The surface our binder covers is mostly the side of a helix, where hydrophobic side chains lie next to others from a neighbouring strand and polar groups line the edge. It belongs to a RelE/ParE family toxin from a type II toxin-antitoxin system of Legionellales.

Here is the target sequence: MKIIKTKHFDKWAIKNRVSDESLNIAAKEIAIEIYEANYGGGVIKKRVANKGRGKSGSTRSIVAFKKGKHCFFVFGFEKNAKSDISSNEEKAFKIVAKSLLAYSDVEIDKLIEEGALVGVENE

And here is the starting binder, a nanobody of 117 residues: EVQLVESGGGLVQPGRSLTLSCAASGSISSLDVAGWYRQAPGKQRELVAAIILGILHYADSVKGRFTISRDNAKNSIYLQMNSLRPEDTALYYCARRGIGYDEDAYWGQGTQVTVSS

Co-folded model of the target and the binder:
């Protein structure tokens, strides 16, 4: 299982000091069904630790995941800036998840080479 | 305060190509959803192609024939339409919206594409 960020999420994660280590922990938890919400269509809401100074558990990630597939971090937000996603956002995330979860490994590698996706360091 | 203007529609023979353009005015840096929709006479508007958070999506009816792209320097999105068919005849609209906030979508006025045998 690869752990992958969209380019949009990667920019957000850098700005909000969400490390690849925190994403690896979150992805392992998702794989054993530990998460905050399942919207269907492979769209999951997951708390991700923000190891910035003095803050704990303030961020949420929208993740595209299905068992036997890769784990894609799609969108991030802070709890105090946004309480939950809207119905229209949920529809958009389901469209994104459908596309991401249908990609072959060759297509994913190409998108990483092009910079549309960013791999998470696993080791 | 965002305005969208489509261009590039027209009359073409089946099998030919067209490129649609959608130029935006105003700040669109927070509008992470860009899409092309179409509406044929007597039918509901349908999604043709979208870029959502940098991820491309296509309706099954256009996969392999249409390509959506974006030029951030020109505040523009494009739809390259190859191998056009009569059933592609429709009024084509571009739309832009934010994903992380509850914003209304911005729509263009549309550009007509007619594929006539």
């Amino acid at each position: 299982m690869k752990i992958i960020k969209t380019k949009h999420f990667d920019k957000w994660a850098i700005k909000n000091r969400v490390s690849d280590e925190s994403l690896n922990i979150a992805a392992k938890e998702i794989a054993i069904e530990i998460y905050e919400a399942n919207y269907g269509g492979g769209v999951i809401k997951k708390r991700v630790a923000n190891k910035g100074r003095g803050k704990s558990g303030s961020t949420r990630s929208i993740v595209a995941f299905k068992k036997g597939k890769h784990c894609f971090f799609v969108f991030g937000f802070e709890k105090n800036a946004k309480s939950d996603i809207s119905s229209n956002e949920e529809k958009a995330f389901k469209i994104v998840a459908k596309s991401l979860l249908a990609y072959s490994d060759v297509e994913i590698d190409k998108l990483i080479e092009e910079g549309a996706l960013v791999g998470v360091e696993n080791e | 305060e965002v305005q969208l203007v489509e261009s590039g529609g027209g009359l073409v023979q089946p099998g030919r190509s067209l490129t649609l353009s959608c130029a935006a005015s105003g700040s669109i840096s927070s509008l992470d959803v860009a899409g092309w929709y179409r509406q044929a006479p007597g039918k509901q508007r349908e999604l043709v192609a979208a870029i959502i958070l940098g991820i491309l999506h296509y309706a099954d009816s256009v996969k392999g024939r249409f390509t959506i792209s974006r030029d951030n320097a020109k505040n523009s999105i494009y739809l390259q339409m190859n191998s056009l068919r009569p059933e592609d005849t429709a009024l084509y609209y571009c739309a832009r919206r934010g994903i992380g906030y509850d914003e209304d979508a911005y729509w263009g006025q549309g550009t007509q594409v007619t594929v006539s045998s």

Numbering runs sequentially along each chain, with no antibody scheme. At the start, the binder's second recognition loop, CDR2, lays Ile52, Leu53 and Ile55 on the target, while its His57 and the backbone of its Leu56 hydrogen-bond to target Ser99. CDR3 contributes Ile99. Each step mutates the best binder so far, which we call the template. All the structures and outcomes we discuss are computed from models of the interface, and none is measured.

We begin with Ile52Met/Gly100Asn. Should this pair be adopted, the target is predicted to be held more weakly. Binder Ile52 rests against target Ala92, Ile95 and Val96, and methionine keeps only the latter two. Nearby, binder Leu53 loses target Phe75 and Phe93, and binder Ile55 loses target Thr6. Position 100 only grazes the target either way. The hydrophobic fit seems disturbed, though we cannot blame either mutation alone.

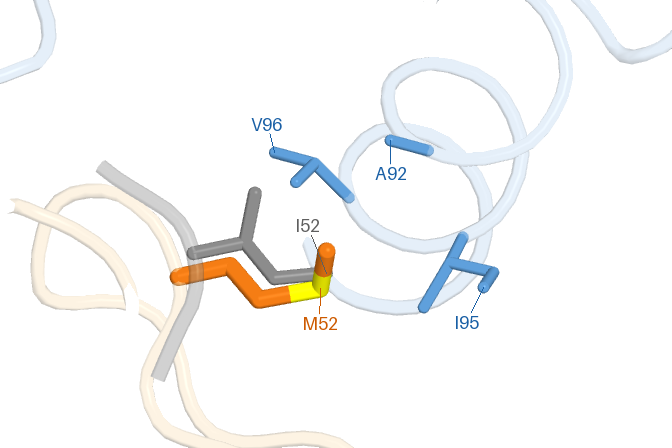
Ile52Met, with the old side chain in gray, the new one in orange, and target Ala92, Ile95 and Val96 in blue. Here and below, any dashes link polar atoms that lie close in one sampled model; the description keeps to bonds found in a majority of the models.

The model suggests that Leu53Tyr leaves affinity far lower than before. The leucine sits against target His8, Phe75 and Phe93, whereas the tyrosine variant cannot be placed reliably. Perhaps a rigid ring tipped with a hydroxyl is too long for this aromatic corner.

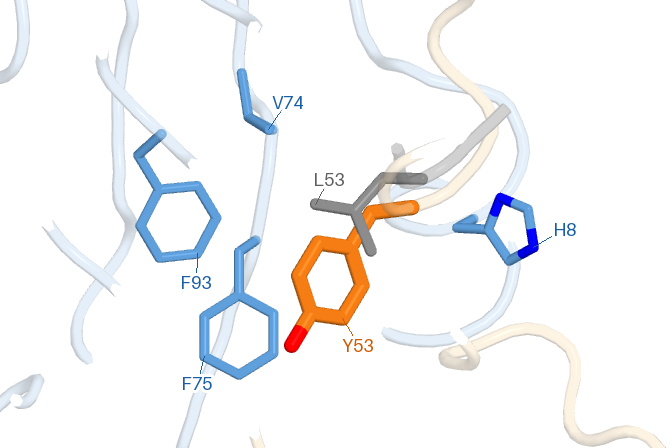
Leu53Tyr beside target His8, Val74, Phe75 and Phe93.

One would expect Ile55Ser/His57Tyr to bind far more weakly than the template. Binder Ile55 normally meets target Thr6, Val96 and Leu100, while binder His57 leans on target Ile95 and bonds to Ser99. No trustworthy arrangement emerges for the variant. Lost hydrophobic bulk, a disrupted hydrogen bond, or both could be responsible.

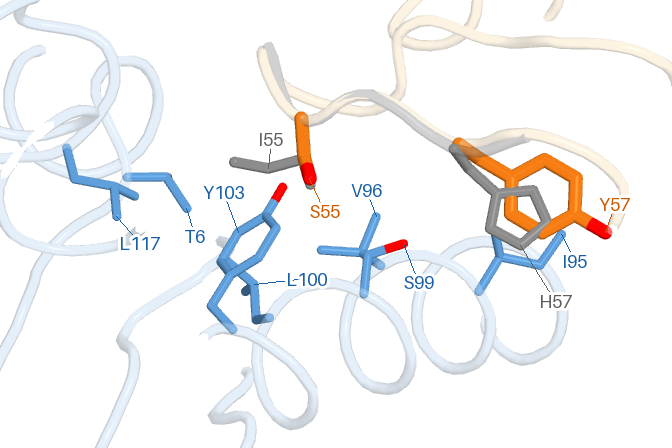
Ile55Ser/His57Tyr laid onto the template's pose, with target residues including Thr6, Ile95, Val96, Ser99 and Leu100.

Should we adopt Arg97Ile/Tyr101Ser, in CDR3, the target is expected to be held more tightly. Position 97 skims target Asn88 before and after; position 101 skims target Glu89 and, as serine, Lys82 too. These light contacts explain little, but the binder's framework residue Leu47 now settles on target Ile95, so the benefit may be indirect. Both mutations enter the template.

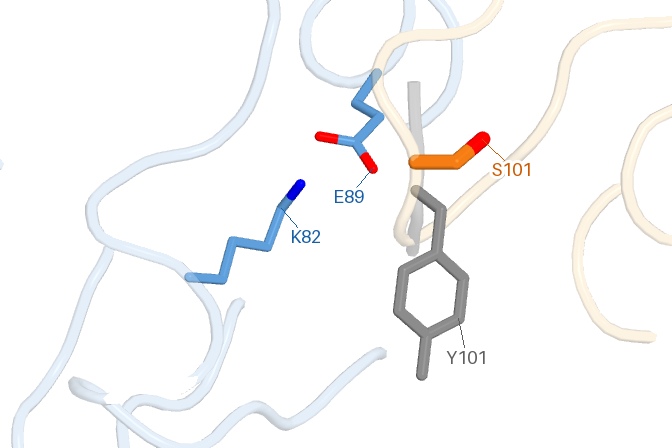
Tyr101Ser near target Lys82 and Glu89.

According to the model, Ala105Arg leaves affinity lower than before. This CDR3 alanine has no lasting contact with the target, and arginine merely brushes target Asn88. The long, charged side chain apparently finds no partner to repay the cost of accommodating it.

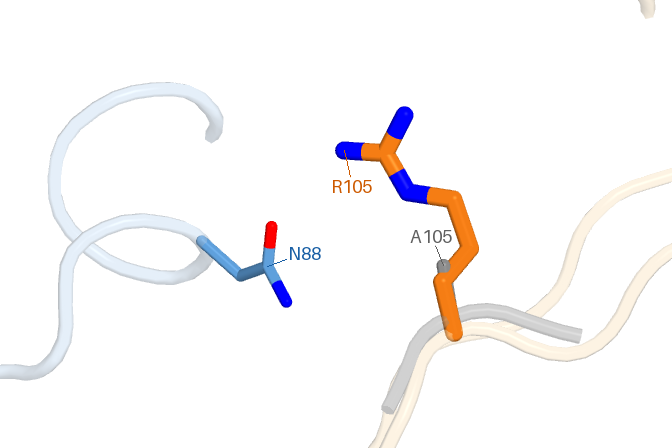
Ala105Arg near target Asn88.

We would expect Gly100His to bind more weakly than the template. In the current template, the backbone of this CDR3 glycine hydrogen-bonds to target Glu89. Histidine leaves only a faint touch there, and binder Ile99 comes off target Phe93. Glycine may permit a loop shape that a side chain makes difficult.

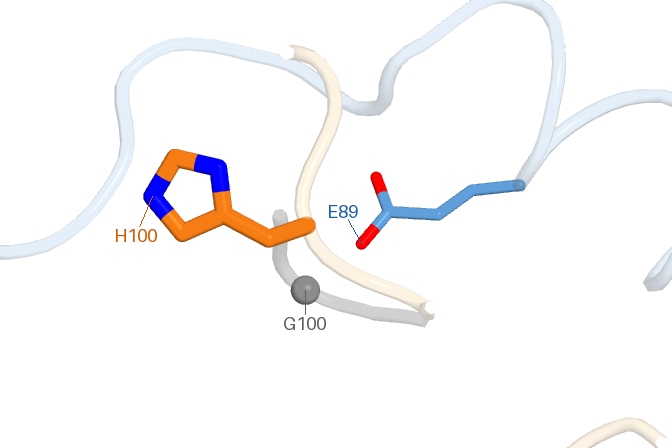
Gly100His near target Glu89, with the old binder laid onto the new pose.

Back in CDR2, should Ile55Val be adopted, the predicted hold on the target will be weaker. Valine retains target Val96 and Leu100 but, being one carbon smaller, no longer reaches Thr6. Binder Leu31 picks up target His8, apparently without compensating. Reach seems to matter here along with hydrophobicity.

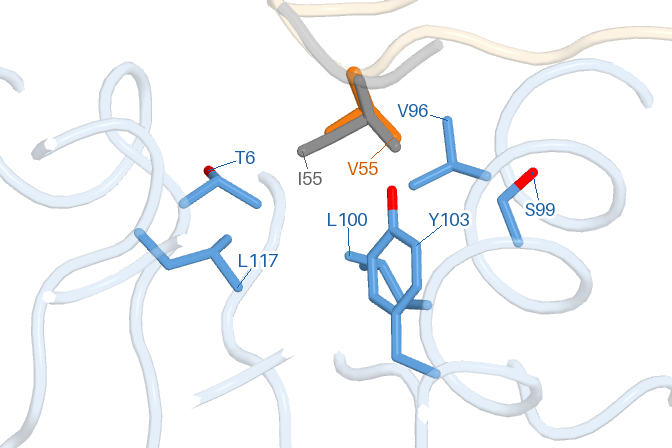
Ile55Val among target Thr6, Val96, Ser99, Leu100, Tyr103 and Leu117.

For Ile55Thr/Ser101Gly, the model suggests a far lower affinity. It gives no dependable placement, so we have no new contacts to inspect. Threonine brings a hydroxyl to where isoleucine meets target Val96 and Leu100, and glycine may loosen CDR3 near target Lys82 and Glu89. Either could contribute.

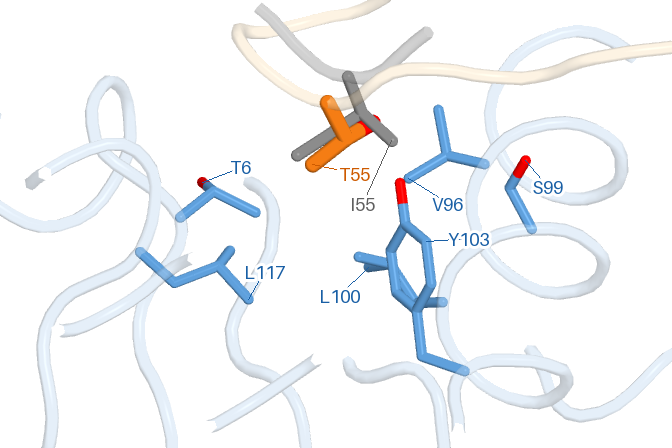
Ile55Thr among target Thr6, Val96, Ser99, Leu100, Tyr103 and Leu117.

The next step is Ile99Pro, which one would expect to bind more weakly than the template. This CDR3 isoleucine lies against target Phe75, Glu89 and Phe93; proline just grazes target Ser86 and Glu89. The binder shifts, bringing its Leu31 onto both phenylalanines and its Val33 onto target Ala92, while its Leu53 loses target Phe75. Proline's compact ring probably cannot replace isoleucine's reach.

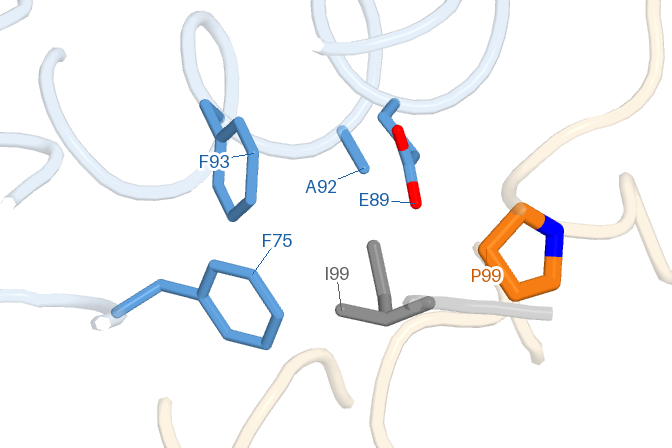
Ile99Pro with target Phe75, Glu89, Ala92 and Phe93.

Should Ala105Ile be adopted, the target is predicted to be held about equally tightly. Isoleucine lightly touches target Asn88, where alanine makes no steady contact, and binder Leu31 gains target His8. Neither change seems to count for much, and the template keeps alanine.

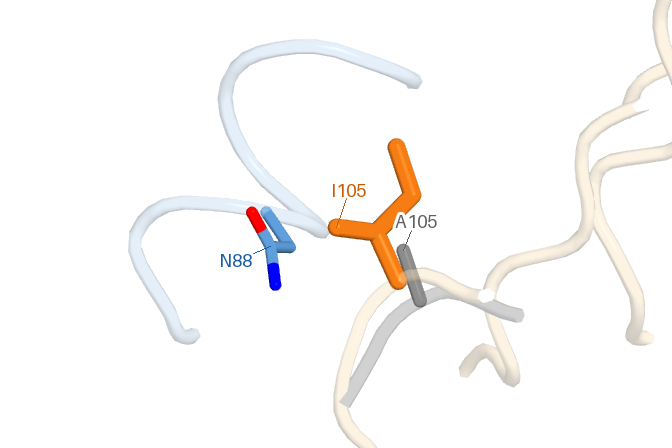
Ala105Ile near target Asn88.

The model suggests that His57Lys/Ala105Ile leaves affinity far lower than before. Binder His57 supplies packing on target Ile95 and a hydrogen bond to Ser99, while the variant has no convincing bound structure. Since Ala105Ile alone is about neutral on this template, lysine is the likelier cause. Its charge may sit poorly between the target's hydrophobic Ile95 and positive Lys98.

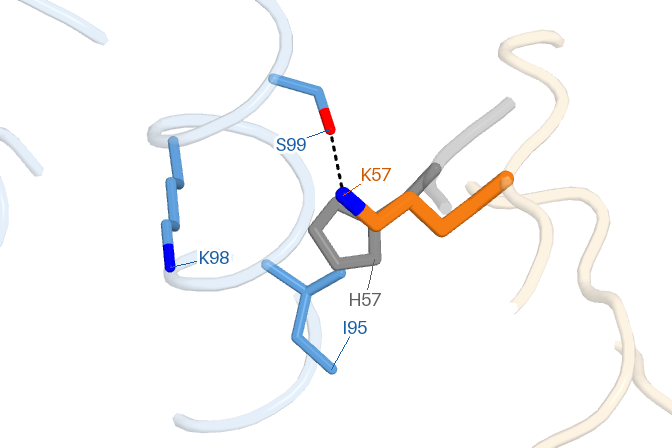
His57Lys beside target Ile95, Lys98 and Ser99.

Turning to CDR1, one would expect Val33Asn to bind far more tightly than the template. Valine hardly reaches target Ala92, and asparagine makes no stable target contact at all. The gains lie elsewhere: binder Leu53 adds target Val74, the backbone of binder Leu56 recovers its starting bond to target Ser99, and binder Ile99 trades target Glu89 for Ala92. Asparagine plausibly helps the neighbouring loops seat themselves. We carry it into the template.

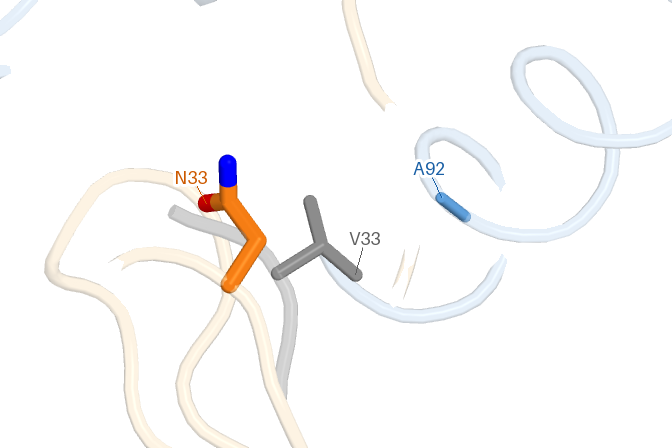
Val33Asn near target Ala92.

Should Ala105Ile be adopted on this template, the target is expected to be held more tightly. Both side chains only brush target Asn88, but binder Glu103 now rests on target Ser86. The same mutation was neutral before Asn33 arrived, so its value appears to depend on how the loops are seated. Ile105 joins the template.

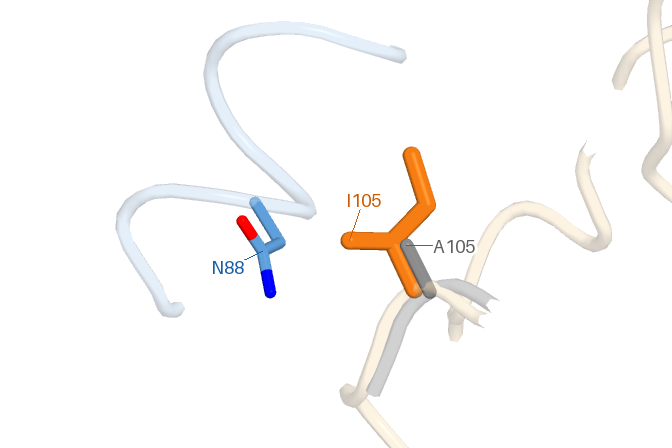
Ala105Ile in the Asn33 background, near target Asn88.

With Gly98Leu, in CDR3, the modelled affinity is lower than before. Either residue scarcely meets target Glu89, but the surrounding contacts change. New hydrogen bonds link the binder's Ser101 backbone to target Glu89 and its Asp104 to target Asn88. Meanwhile binder Ile99 loses target Ala92, and binder Glu103 loses both target Ser86 and a salt bridge to Lys82. Making room for leucine seems to cost more than the new bonds return.

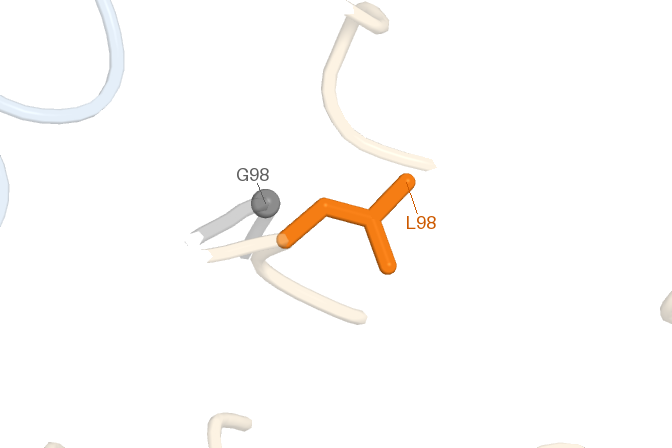
Gly98Leu, with no target residue close enough to be drawn.

One would expect His57Ile to bind about as tightly as the template. Histidine here contacts target Ile95 and Lys98 and bonds to Ser99; isoleucine lies on target Ile95 and Val96. Binder Ile52 also loses target Ala92, and binder Leu56 its backbone bond to Ser99. Hydrophobic contact may offset these losses. The template keeps histidine.

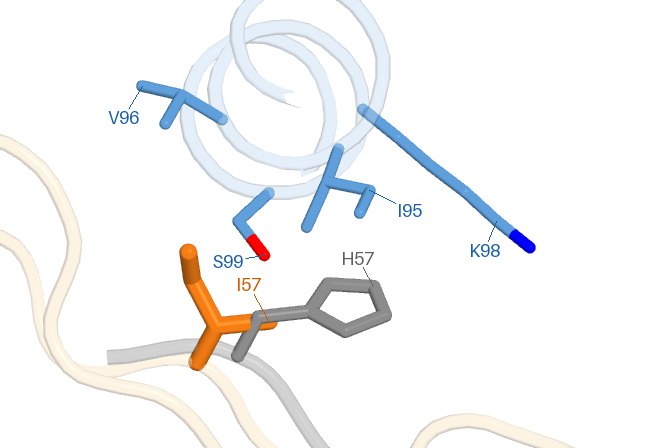
His57Ile beside target Ile95, Val96, Lys98 and Ser99.

Should we adopt Glu103Asp, the predicted hold will be about the same. The shorter acid gives up the salt bridge to target Lys82 and replaces packing on Ser86 with a hydrogen bond. Both versions keep a backbone bond to target Asn88 and lie against the like-charged Glu89. One polar interaction seems to stand in for another, and glutamate stays.

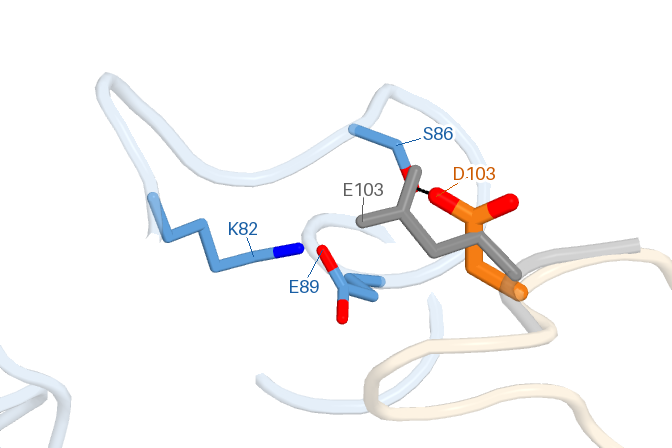
Glu103Asp with target Lys82, Ser86 and Glu89.

The best design overall therefore carries Val33Asn/Arg97Ile/Tyr101Ser/Ala105Ile, and it is predicted to bind far more tightly than the start.

Here is its sequence: EVQLVESGGGLVQPGRSLTLSCAASGSISSLDNAGWYRQAPGKQRELVAAIILGILHYADSVKGRFTISRDNAKNSIYLQMNSLRPEDTALYYCARIGIGSDEDIYWGQGTQVTVSS

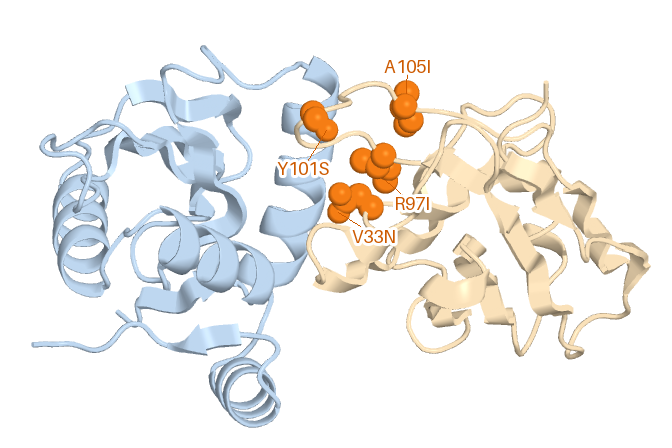
The whole final complex, with the target in pale blue, the binder in pale orange, and side chains that differ from the start as orange spheres.

So what does this target want from a binder? The predictions favor aliphatic side chains fitted closely to its hydrophobic face. Binder Ile52 covers target Ala92, Ile95 and Val96, with framework Leu47 also on Ile95. Binder Leu53 and Ile99 share target Phe75 and Phe93, and binder Ile55 spans target Thr6, Val96 and Leu100. Around them, the backbones of binder Leu56, Gly100 and Glu103 bond to target Ser99, Glu89 and Asn88, respectively. Binder position 57 accepts histidine or isoleucine, and 103 accepts either acid.

The predictions also favor supporting binder residues that hardly meet the target: Asn33, the Ile97 and Ser101 pair, and Ile105 once Asn33 is present. They argue against tyrosine at 53, a smaller side chain at 55, proline at 99, arginine at 105 and, less certainly, polarity at 55 or lysine at 57. And they favor keeping glycine at 98 and 100, where added bulk appears to pull CDR3 away from its contacts with the target.